User: What chemical problem does this site on the sugar fermentation stimulation protein homolog from Idiomarina loihiensis pose for a 72-residue minibinder?

Target: MQFNKPLRQGVLQKRYKRFLADIDFGDNETTTTHCPNTGAMTGCAEPGFTAWCSVSDNPKRKYSLTWELAQNNNGEMIVVNTQHANRMAGELLQTNLVPELSQWQELKPEQRYGKEKSRIDWWGVDQHNRECFIEVKSVTLADASQGYFPDAVSQRAHKHLNELMQVVADGHRAVQLYMVMHDGIERVSPAAHIDSQYAELCRKAASVGVEFYAVKCRASAKEIKLERPVPVSL

Starting binder: QFSKEELNEYFREFLEEFLEKYKKEYGDEYGDLIKSIFNHIDDFEYEDYGDFSAFFGDEFDEAYEEFMKRKQ

Modelled complex:
Amino acid sequence: MQFNKPLRQGVLQKRYKRFLADIDFGDNETTTTHCPNTGAMTGCAEPGFTAWCSVSDNPKRKYSLTWELAQNNNGEMIVVNTQHANRMAGELLQTNLVPELSQWQELKPEQRYGKEKSRIDWWGVDQHNRECFIEVKSVTLADASQGYFPDAVSQRAHKHLNELMQVVADGHRAVQLYMVMHDGIERVSPAAHIDSQYAELCRKAASVGVEFYAVKCRASAKEIKLERPVPVSL
Amino acid sequence: QFSKEELNEYFREFLEEFLEKYKKEYGDEYGDLIKSIFNHIDDFEYEDYGDFSAFFGDEFDEAYEEFMKRKQ
């Protein structure tokens, strides 16, 4: 994906109250911006990181700037806006970068499934006429090259894994897709040290046929690109 | 008056109501944030009120007061 307008570069001062980030753009200007991330953002939000913001022209917005990217002290780019993961997953599904997730007869975002009418991030019909339901997660929590999801206990992530297991029980393909949004990450595992229930559910989901994939992205001030698949270890 | 669990359940119910109204009035400019909040709704508790109040401002606080009047 391309950023539609030039991103504004500054230095992160603090992230606070979850949805706010104070960024210094120079010339005695520190601006409160929207932080589009509901997670803990461990390793992504340290004071002094370089930050890039998108600018909105909508006069109804209380915070006209949205924090999009961080660069840590190792020079690693991080996509902090988690909503780009679904768009990048859509781009991935149009490629053959992951053969098991290619050659779709049909693809649709944001489809509802089950009694609760839960919204699944992507739905498709593969080359073998099987329906496939795909949940997308953004991965930015790193310990050296090891990536982890989630970055905090997530009841929603538990619910999504149970729904994916139900999809398999109903005779369809179900996929947990990790979009790796951190330059330093080379592999992904469930964060058992943060959310042990999520890690156990991942193993259970895999044992019943839920498929797991991860794809690394690269970001700059101009674009976010697909790079390559990385391994998932449960 | 309300248990911790009742406050959390009412808070989540309020968040859904407020965000649907907010989306109708202000369009999709914060649509990605609103979608993310809905996708994580079960992870929010009343303790998080201050974070939402700081972001959405007085309109949020006023709407919450009206919502809670209906629960009494």
């Amino acid at each position: 994906m391309q950023f539609n307008k030039p991103l504004r570069q500054g230095v992160l001062q603090k992230r606070y109250k979850r949805f706010l980030a104070d960024i210094d753009f120079g010339d005695n200007e520190t601006t409160t911006t929207h932080c589009p991330n509901t997670g803990a953002m461990t390793g992504c939000a340290e004071p002094g990181f370089t930050a890039w913001c998108s600018v909105s022209d909508n006069p109804k917005r209380k915070y006209s700037l949205t924090w999009e990217l961080a660069q840590n002290n190792n020079g690693e780019m991080i996509v902090v806006n988690t909503q780009h993961a679904n768009r990048m997953a859509g781009e991935l599904l149009q490629t053959n970068l992951v053969p098991e997730l290619s050659q779709w007869q049909e693809l649709k975002p944001e489809q509802r499934y089950g009694k609760e009418k839960s919204r699944i991030d992507w739905w498709g019909v593969d080359q073998h006429n099987r329906e496939c339901f795909i949940e997308v997660k953004s991965v930015t929590l790193a310990d050296a090259s090891q990536g982890y999801f989630p970055d905090a206990v997530s009841q929603r992530a538990h619910k999504h894994l149970n729904e994916l297991m139900q999809v398999v029980a109903d005779g369809h393909r179900a996929v947990q897709l990790y979009m790796v949004m951190h330059d330093g990450i080379e592999r992904v595992s469930p964060a058992a040290h943060i959310d042990s229930q999520y890690a156990e559910l991942c193993r259970k989901a895999a044992s019943v046929g839920v498929e797991f994939y991860a794809v690394k992205c690269r970001a700059s001030a101009k674009e976010i690109k697909l790079e390559r698949p990385v391994p998932v270890s449960l | 008056q309300f248990s911790k669990e009742e406050l959390n359940e009412y808070f989540r119910e309020f968040l859904e109501e407020f965000l649907e109204k907010y989306k109708k009035e202000y369009g999709d400019e914060y649509g990605d944030l609103i979608k993310s909040i809905f996708n994580h709704i079960d992870d929010f508790e009343y303790e998080d009120y201050g974070d939402f109040s700081a972001f959405f401002g007085d309109e949020f606080d006023e709407a919450y007061e009206e919502f809670m009047k209906r629960k009494q």

Expert: The site mixes many lysines and arginines with acidic, polar and hydrophobic residues, often on loops. A binder must make up for the water it strips from those charges, and the starting design has no reliable predicted pose. All structures and binding outcomes here are computed, not measured. Each round tests binder mutations against the incumbent, the best design so far.

User: Evaluate the effect of D42M/F52V on affinity.

Expert: Predicted affinity decreases, so the starting design stays. Helix 2 loses a charge and helix 3 an aromatic ring, but neither design is placed reliably enough for contacts to explain the result.

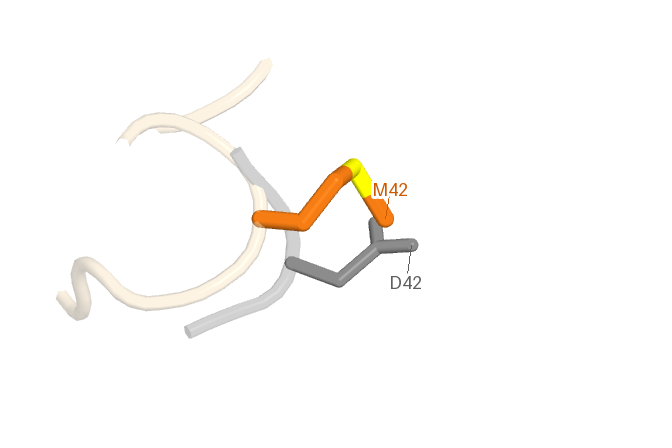
D42M, with the old binder overlaid on the new pose and no target residue near enough to draw; close-ups show old side chains gray, new ones orange and target residues blue. Here and below, any dashes link polar atoms that lie close in one sampled model; the discussion ignores those that don't recur across predictions.

User: What's the binding outcome of E29N/I37A?

Expert: A predicted reduction. A loop acid becomes neutral and a helix 2 side chain shrinks. With the pose still uncertain, the cause is unclear.

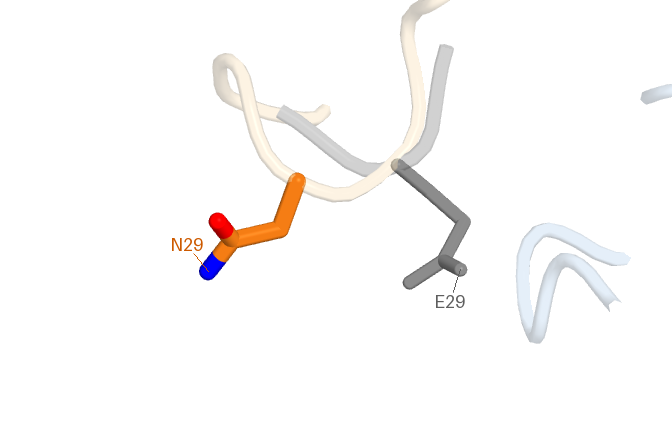
E29N, with the old binder overlaid on the new pose and no target residue within drawing range.

User: Does the binder attach better after Y30D/K35R?

Expert: No, it is predicted to attach less well. A loop aromatic becomes an acid, while helix 2 keeps a positive charge. Again there is no dependable interface to interpret.

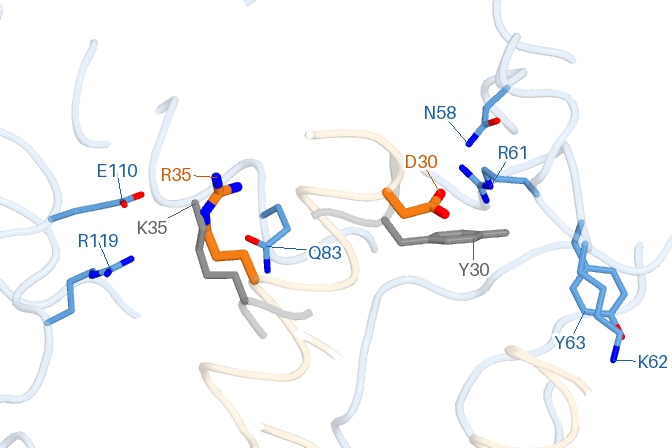
Y30D/K35R with target residues including R61, Y63, Q83 and E110.

User: How does I37V/N39K affect the bound state?

Expert: The modelled bound state is greatly stabilised, and this becomes the incumbent. A clear pose emerges, with the binder's K39 on helix 2 forming salt bridges to the target's D121 and E135. It also hydrogen-bonds to the backbone of target V136 and rests against H160, despite the like charge of K137 nearby. Binder V37 only grazes target T38. Pairing lysine with those acids plausibly anchors the helix, though neither mutation is tested alone.

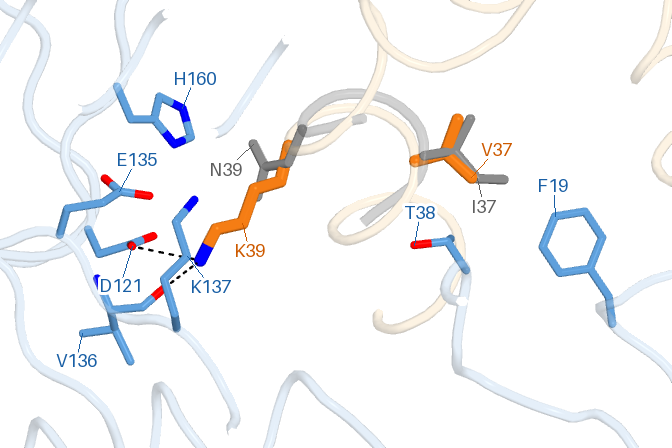
I37V/N39K with target residues including T38, D121, E135 and H160.

User: Is binding gained or reduced with D43Y/F55L?

Expert: Reduced, in the prediction. Binder D43 hydrogen-bonds to the target's S154 and the backbone of Q155 and R156, whereas tyrosine merely lies against the latter two. On helix 3, binder F55 nestles among target F19, L20, H34 and Y63, but leucine reaches only F19 and H34. Either loss could matter.

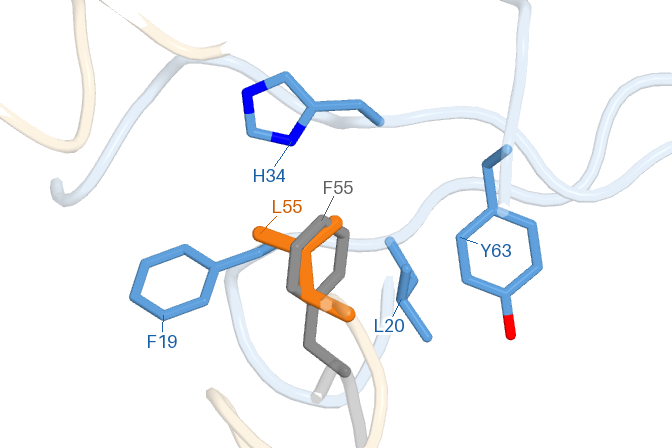
F55L with target F19, L20, H34 and Y63.

User: Does H40A/F55V leave binding better or worse than the incumbent's?

Expert: Worse, as modelled. Binder H40 skims target T38 and R156, and alanine settles against T38. Valine at 55 keeps only target F19 of the ring's partners. That echoes the previous round, suggesting that smaller side chains underfill this patch.

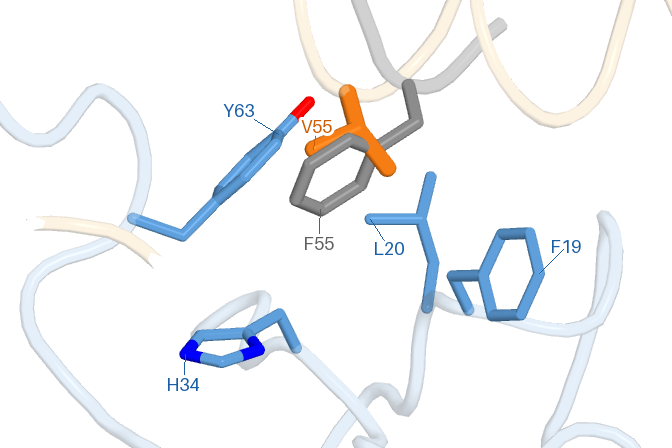
F55V with target F19, L20, H34 and Y63.

User: Evaluate what S36N/V37F does to affinity.

Expert: Computed affinity decreases. Binder S36 hydrogen-bonds to target T38, while asparagine bonds to T82 and Q83. The new F37 meets target F19 and T38, but binder Y30 loses its contacts with target H34 and the Y63 backbone. Extra bulk on helix 2 may unseat the neighbouring loop.

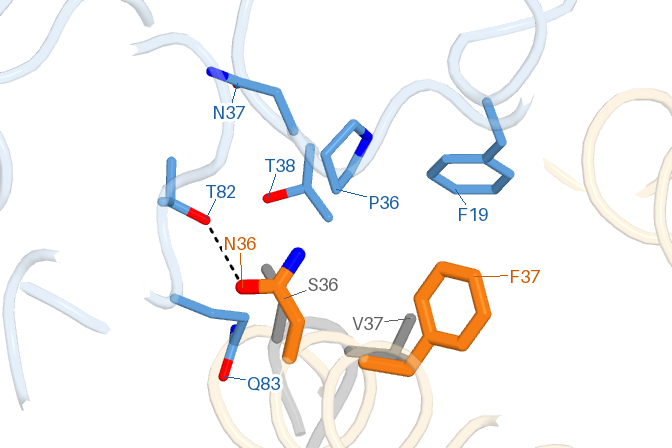
S36N/V37F with target residues including F19, T38, T82 and Q83.

User: What's the outcome for binding with Y30W/D32Y?

Expert: A large predicted reduction, leaving no reliable pose. In the incumbent, Y30 lies against target H34 and R61 and hydrogen-bonds to the backbone of K62 and Y63. Binder D32 hydrogen-bonds to target N81 and forms a salt bridge with R87. The mutations remove the hydroxyl at 30 and the charge at 32 while adding bulk, which probably disrupts this polar network.

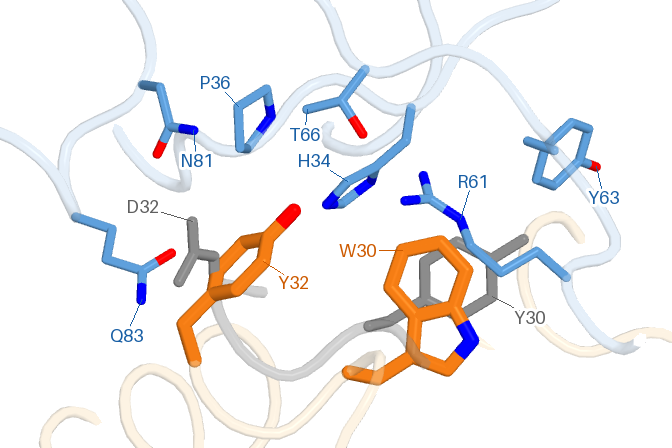
Y30W/D32Y with target residues including H34, R61, Y63 and N81.

User: After E29D/F55V, does the binder attach better than before?

Expert: No, it is expected to attach far less well, and its placement becomes uncertain. Binder E29 lies along target K60 and R61, bonding to the R61 backbone; aspartate keeps the charge with less reach. F55V again removes the ring from the hydrophobic patch, making it a suspect, but this round cannot separate the two.

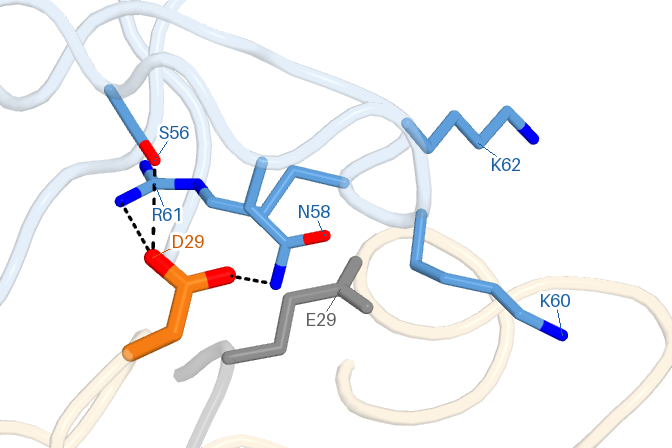
E29D with target S56, N58, K60, R61 and K62.

User: How would you characterise the impact of Y26E/D42E on the bound state?

Expert: It is predicted to be destabilised. Binder residue 26 only brushes target K60 either way, and E42 keeps the salt bridges that D42 makes to target R156 and K159. Elsewhere, binder L33 loses target H34 and binder D43 loses its bond to target Q155, but other contacts form, so no clear explanation emerges.

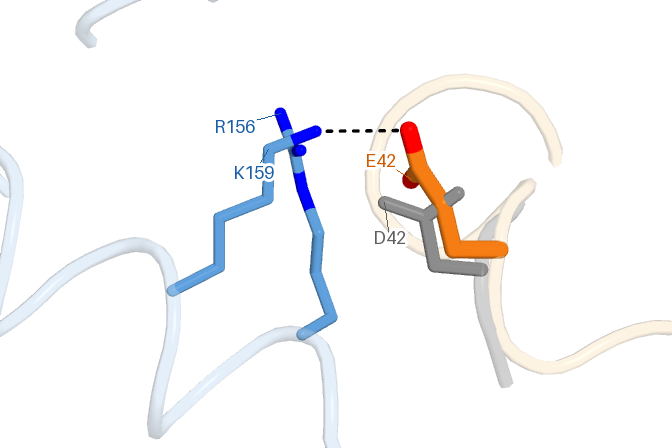
D42E with target R156 and K159.

User: Does A54M/F55W bring a gain or a reduction in binding?

Expert: A large computed reduction, with no trustworthy pose left. Binder A54 sits against target K17, beside the patch that binder F55 fills. Both replacements are larger, so crowding is plausible, though either could be responsible.

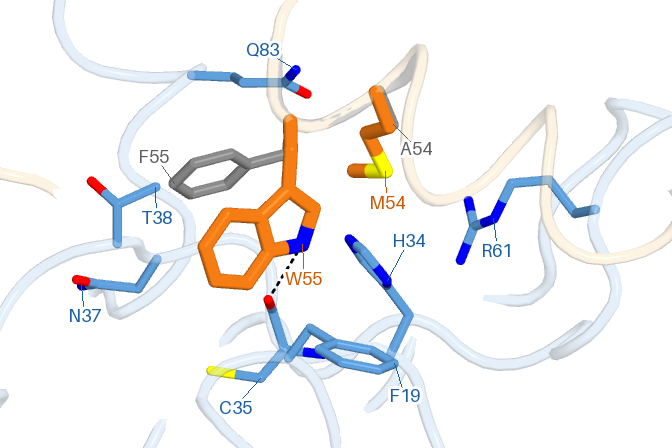
A54M/F55W, with the old binder overlaid on the new pose and target residues including F19, H34 and T38.

User: Tell me whether N8D/F44I leaves binding better or worse.

Expert: Predicted binding is worse. Binder residue 8 has no lasting target contact in either form. Binder F44 leans on target R18 and T38 from a loop, and isoleucine holds neither. The pose shifts, and binder Y30 loses target H34 and R61, so the ring at 44 may help set the binder's orientation.

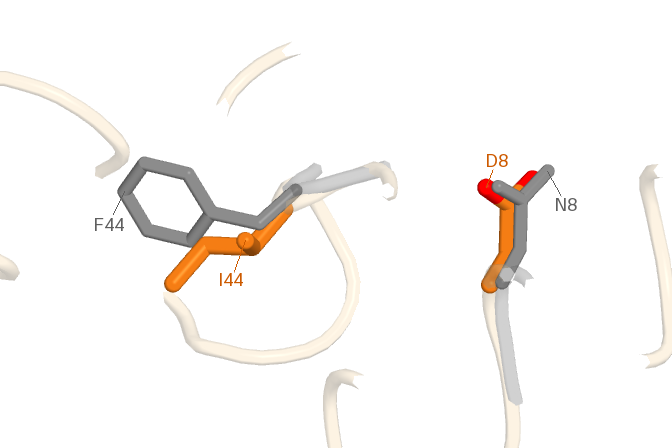
N8D/F44I, with the old binder overlaid on the new pose and no target residue close enough to show.

User: Evaluate the effect of E29D/H40A on affinity.

Expert: Predicted affinity increases, and both mutations join I37V/N39K in the incumbent. Binder D29 gives up target K60 and the R61 backbone bond, but stays against R61 and hydrogen-bonds to N58. Binder A40, like the histidine, only skims target T38 and R156, while binder D42 gains packing against R156. Each mutation loses when paired with F55V, which points to valine as the likely liability in those rounds. Which one helps here is unresolved.

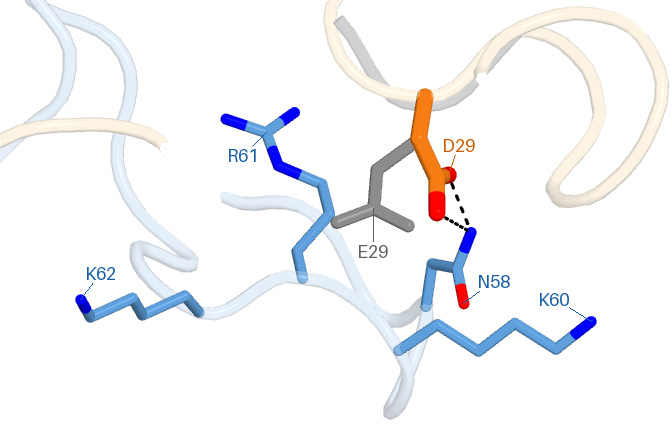
E29D with target N58, K60, R61 and K62.

User: What's the binding outcome of D29N/D51Y?

Expert: A large reduction in modelled binding, and the pose becomes unreliable. Binder D51 lies against target K17, R18 and F19, forming a salt bridge with R18 that tyrosine cannot make. Asparagine at 29 could still hydrogen-bond, but removes a negative charge beside target R61. Losing acids at these basic loops is a likely cause.

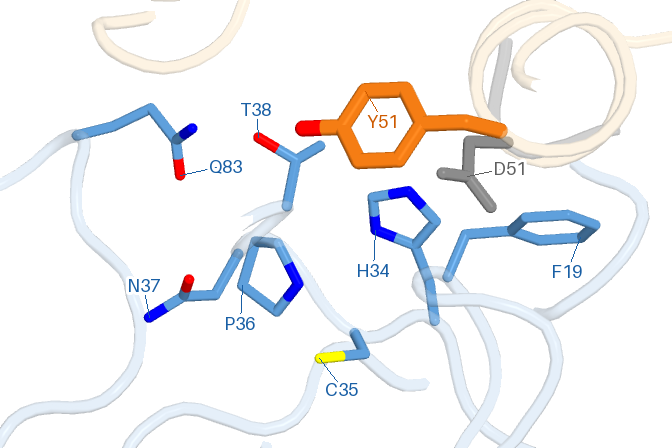
D51Y, with the old binder overlaid on the new pose and target residues including F19, H34 and T38.

User: Does the binder attach better with E17K/D58E?

Expert: Yes, it is predicted to attach better, and both mutations are kept. Neither position, on helices 1 and 4, touches the target steadily before or after. The backbone of binder D29 gains a hydrogen bond to target R61. The effect may be indirect, perhaps through helix stability, but the contacts do not establish why.

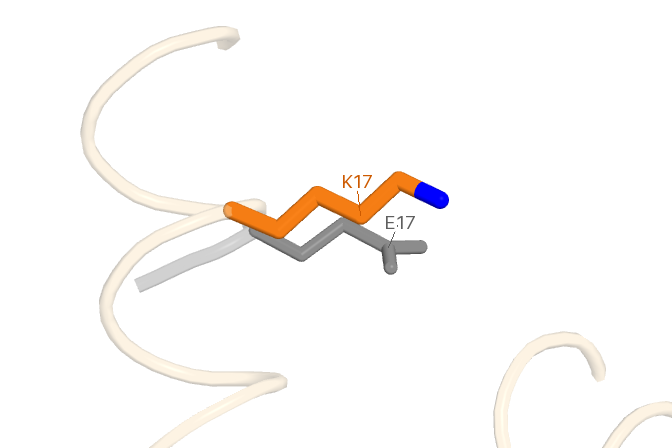
E17K, with no target residue near enough to draw.

User: Which design is best overall, and what does this target want from a binder?

Expert: The best carries E17K/E29D/I37V/N39K/H40A/D58E. It is predicted to bind far better than the start, with a confidently modelled interface.

Final binder: QFSKEELNEYFREFLEKFLEKYKKEYGDDYGDLIKSVFKAIDDFEYEDYGDFSAFFGEEFDEAYEEFMKRKQ

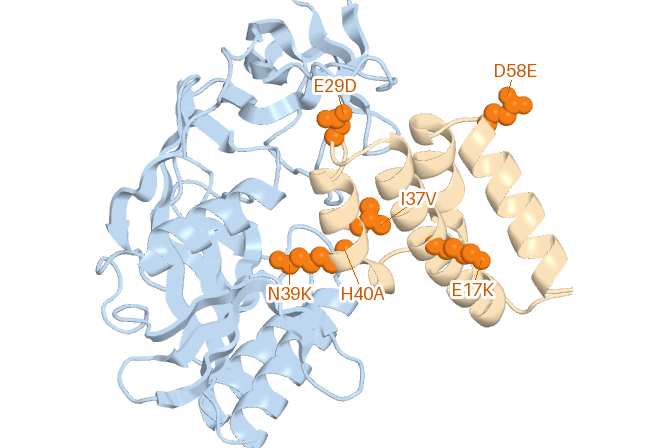
The whole final complex, with the target pale blue, the binder pale orange and side chains that differ from the start as orange spheres.

The predictions favor a helix 2 that matches the target's charges locally. Although the site is largely basic, binder K39 finds the target's acidic D121 and E135, and binder K35 pairs with target E110. Aspartates serve around them: binder D32 meets target R87, binder D42 meets target R156 and K159, and binder D43 bonds to target S154 and the adjoining backbone. Positions 36, 37 and 40 are small in the best design, with S36 now bonding to target T82 and Q83.

Beyond that helix, the predictions favor binder acids at 29, near target N58 and R61, and at 48 and 51, facing target R18. The binder's aromatic rings supply much of the packing: Y30 against target H34 and R61, F44 against target R18 and T38, and F55 among target F19, L20, H34 and Y63.

They disfavor shrinking binder F55, adding bulk at 36 and 37 or at 54 and 55, replacing Y30 or F44, and trading interface aspartates for tyrosine. Because mutations always come in pairs here, each preference at a single position remains an inference.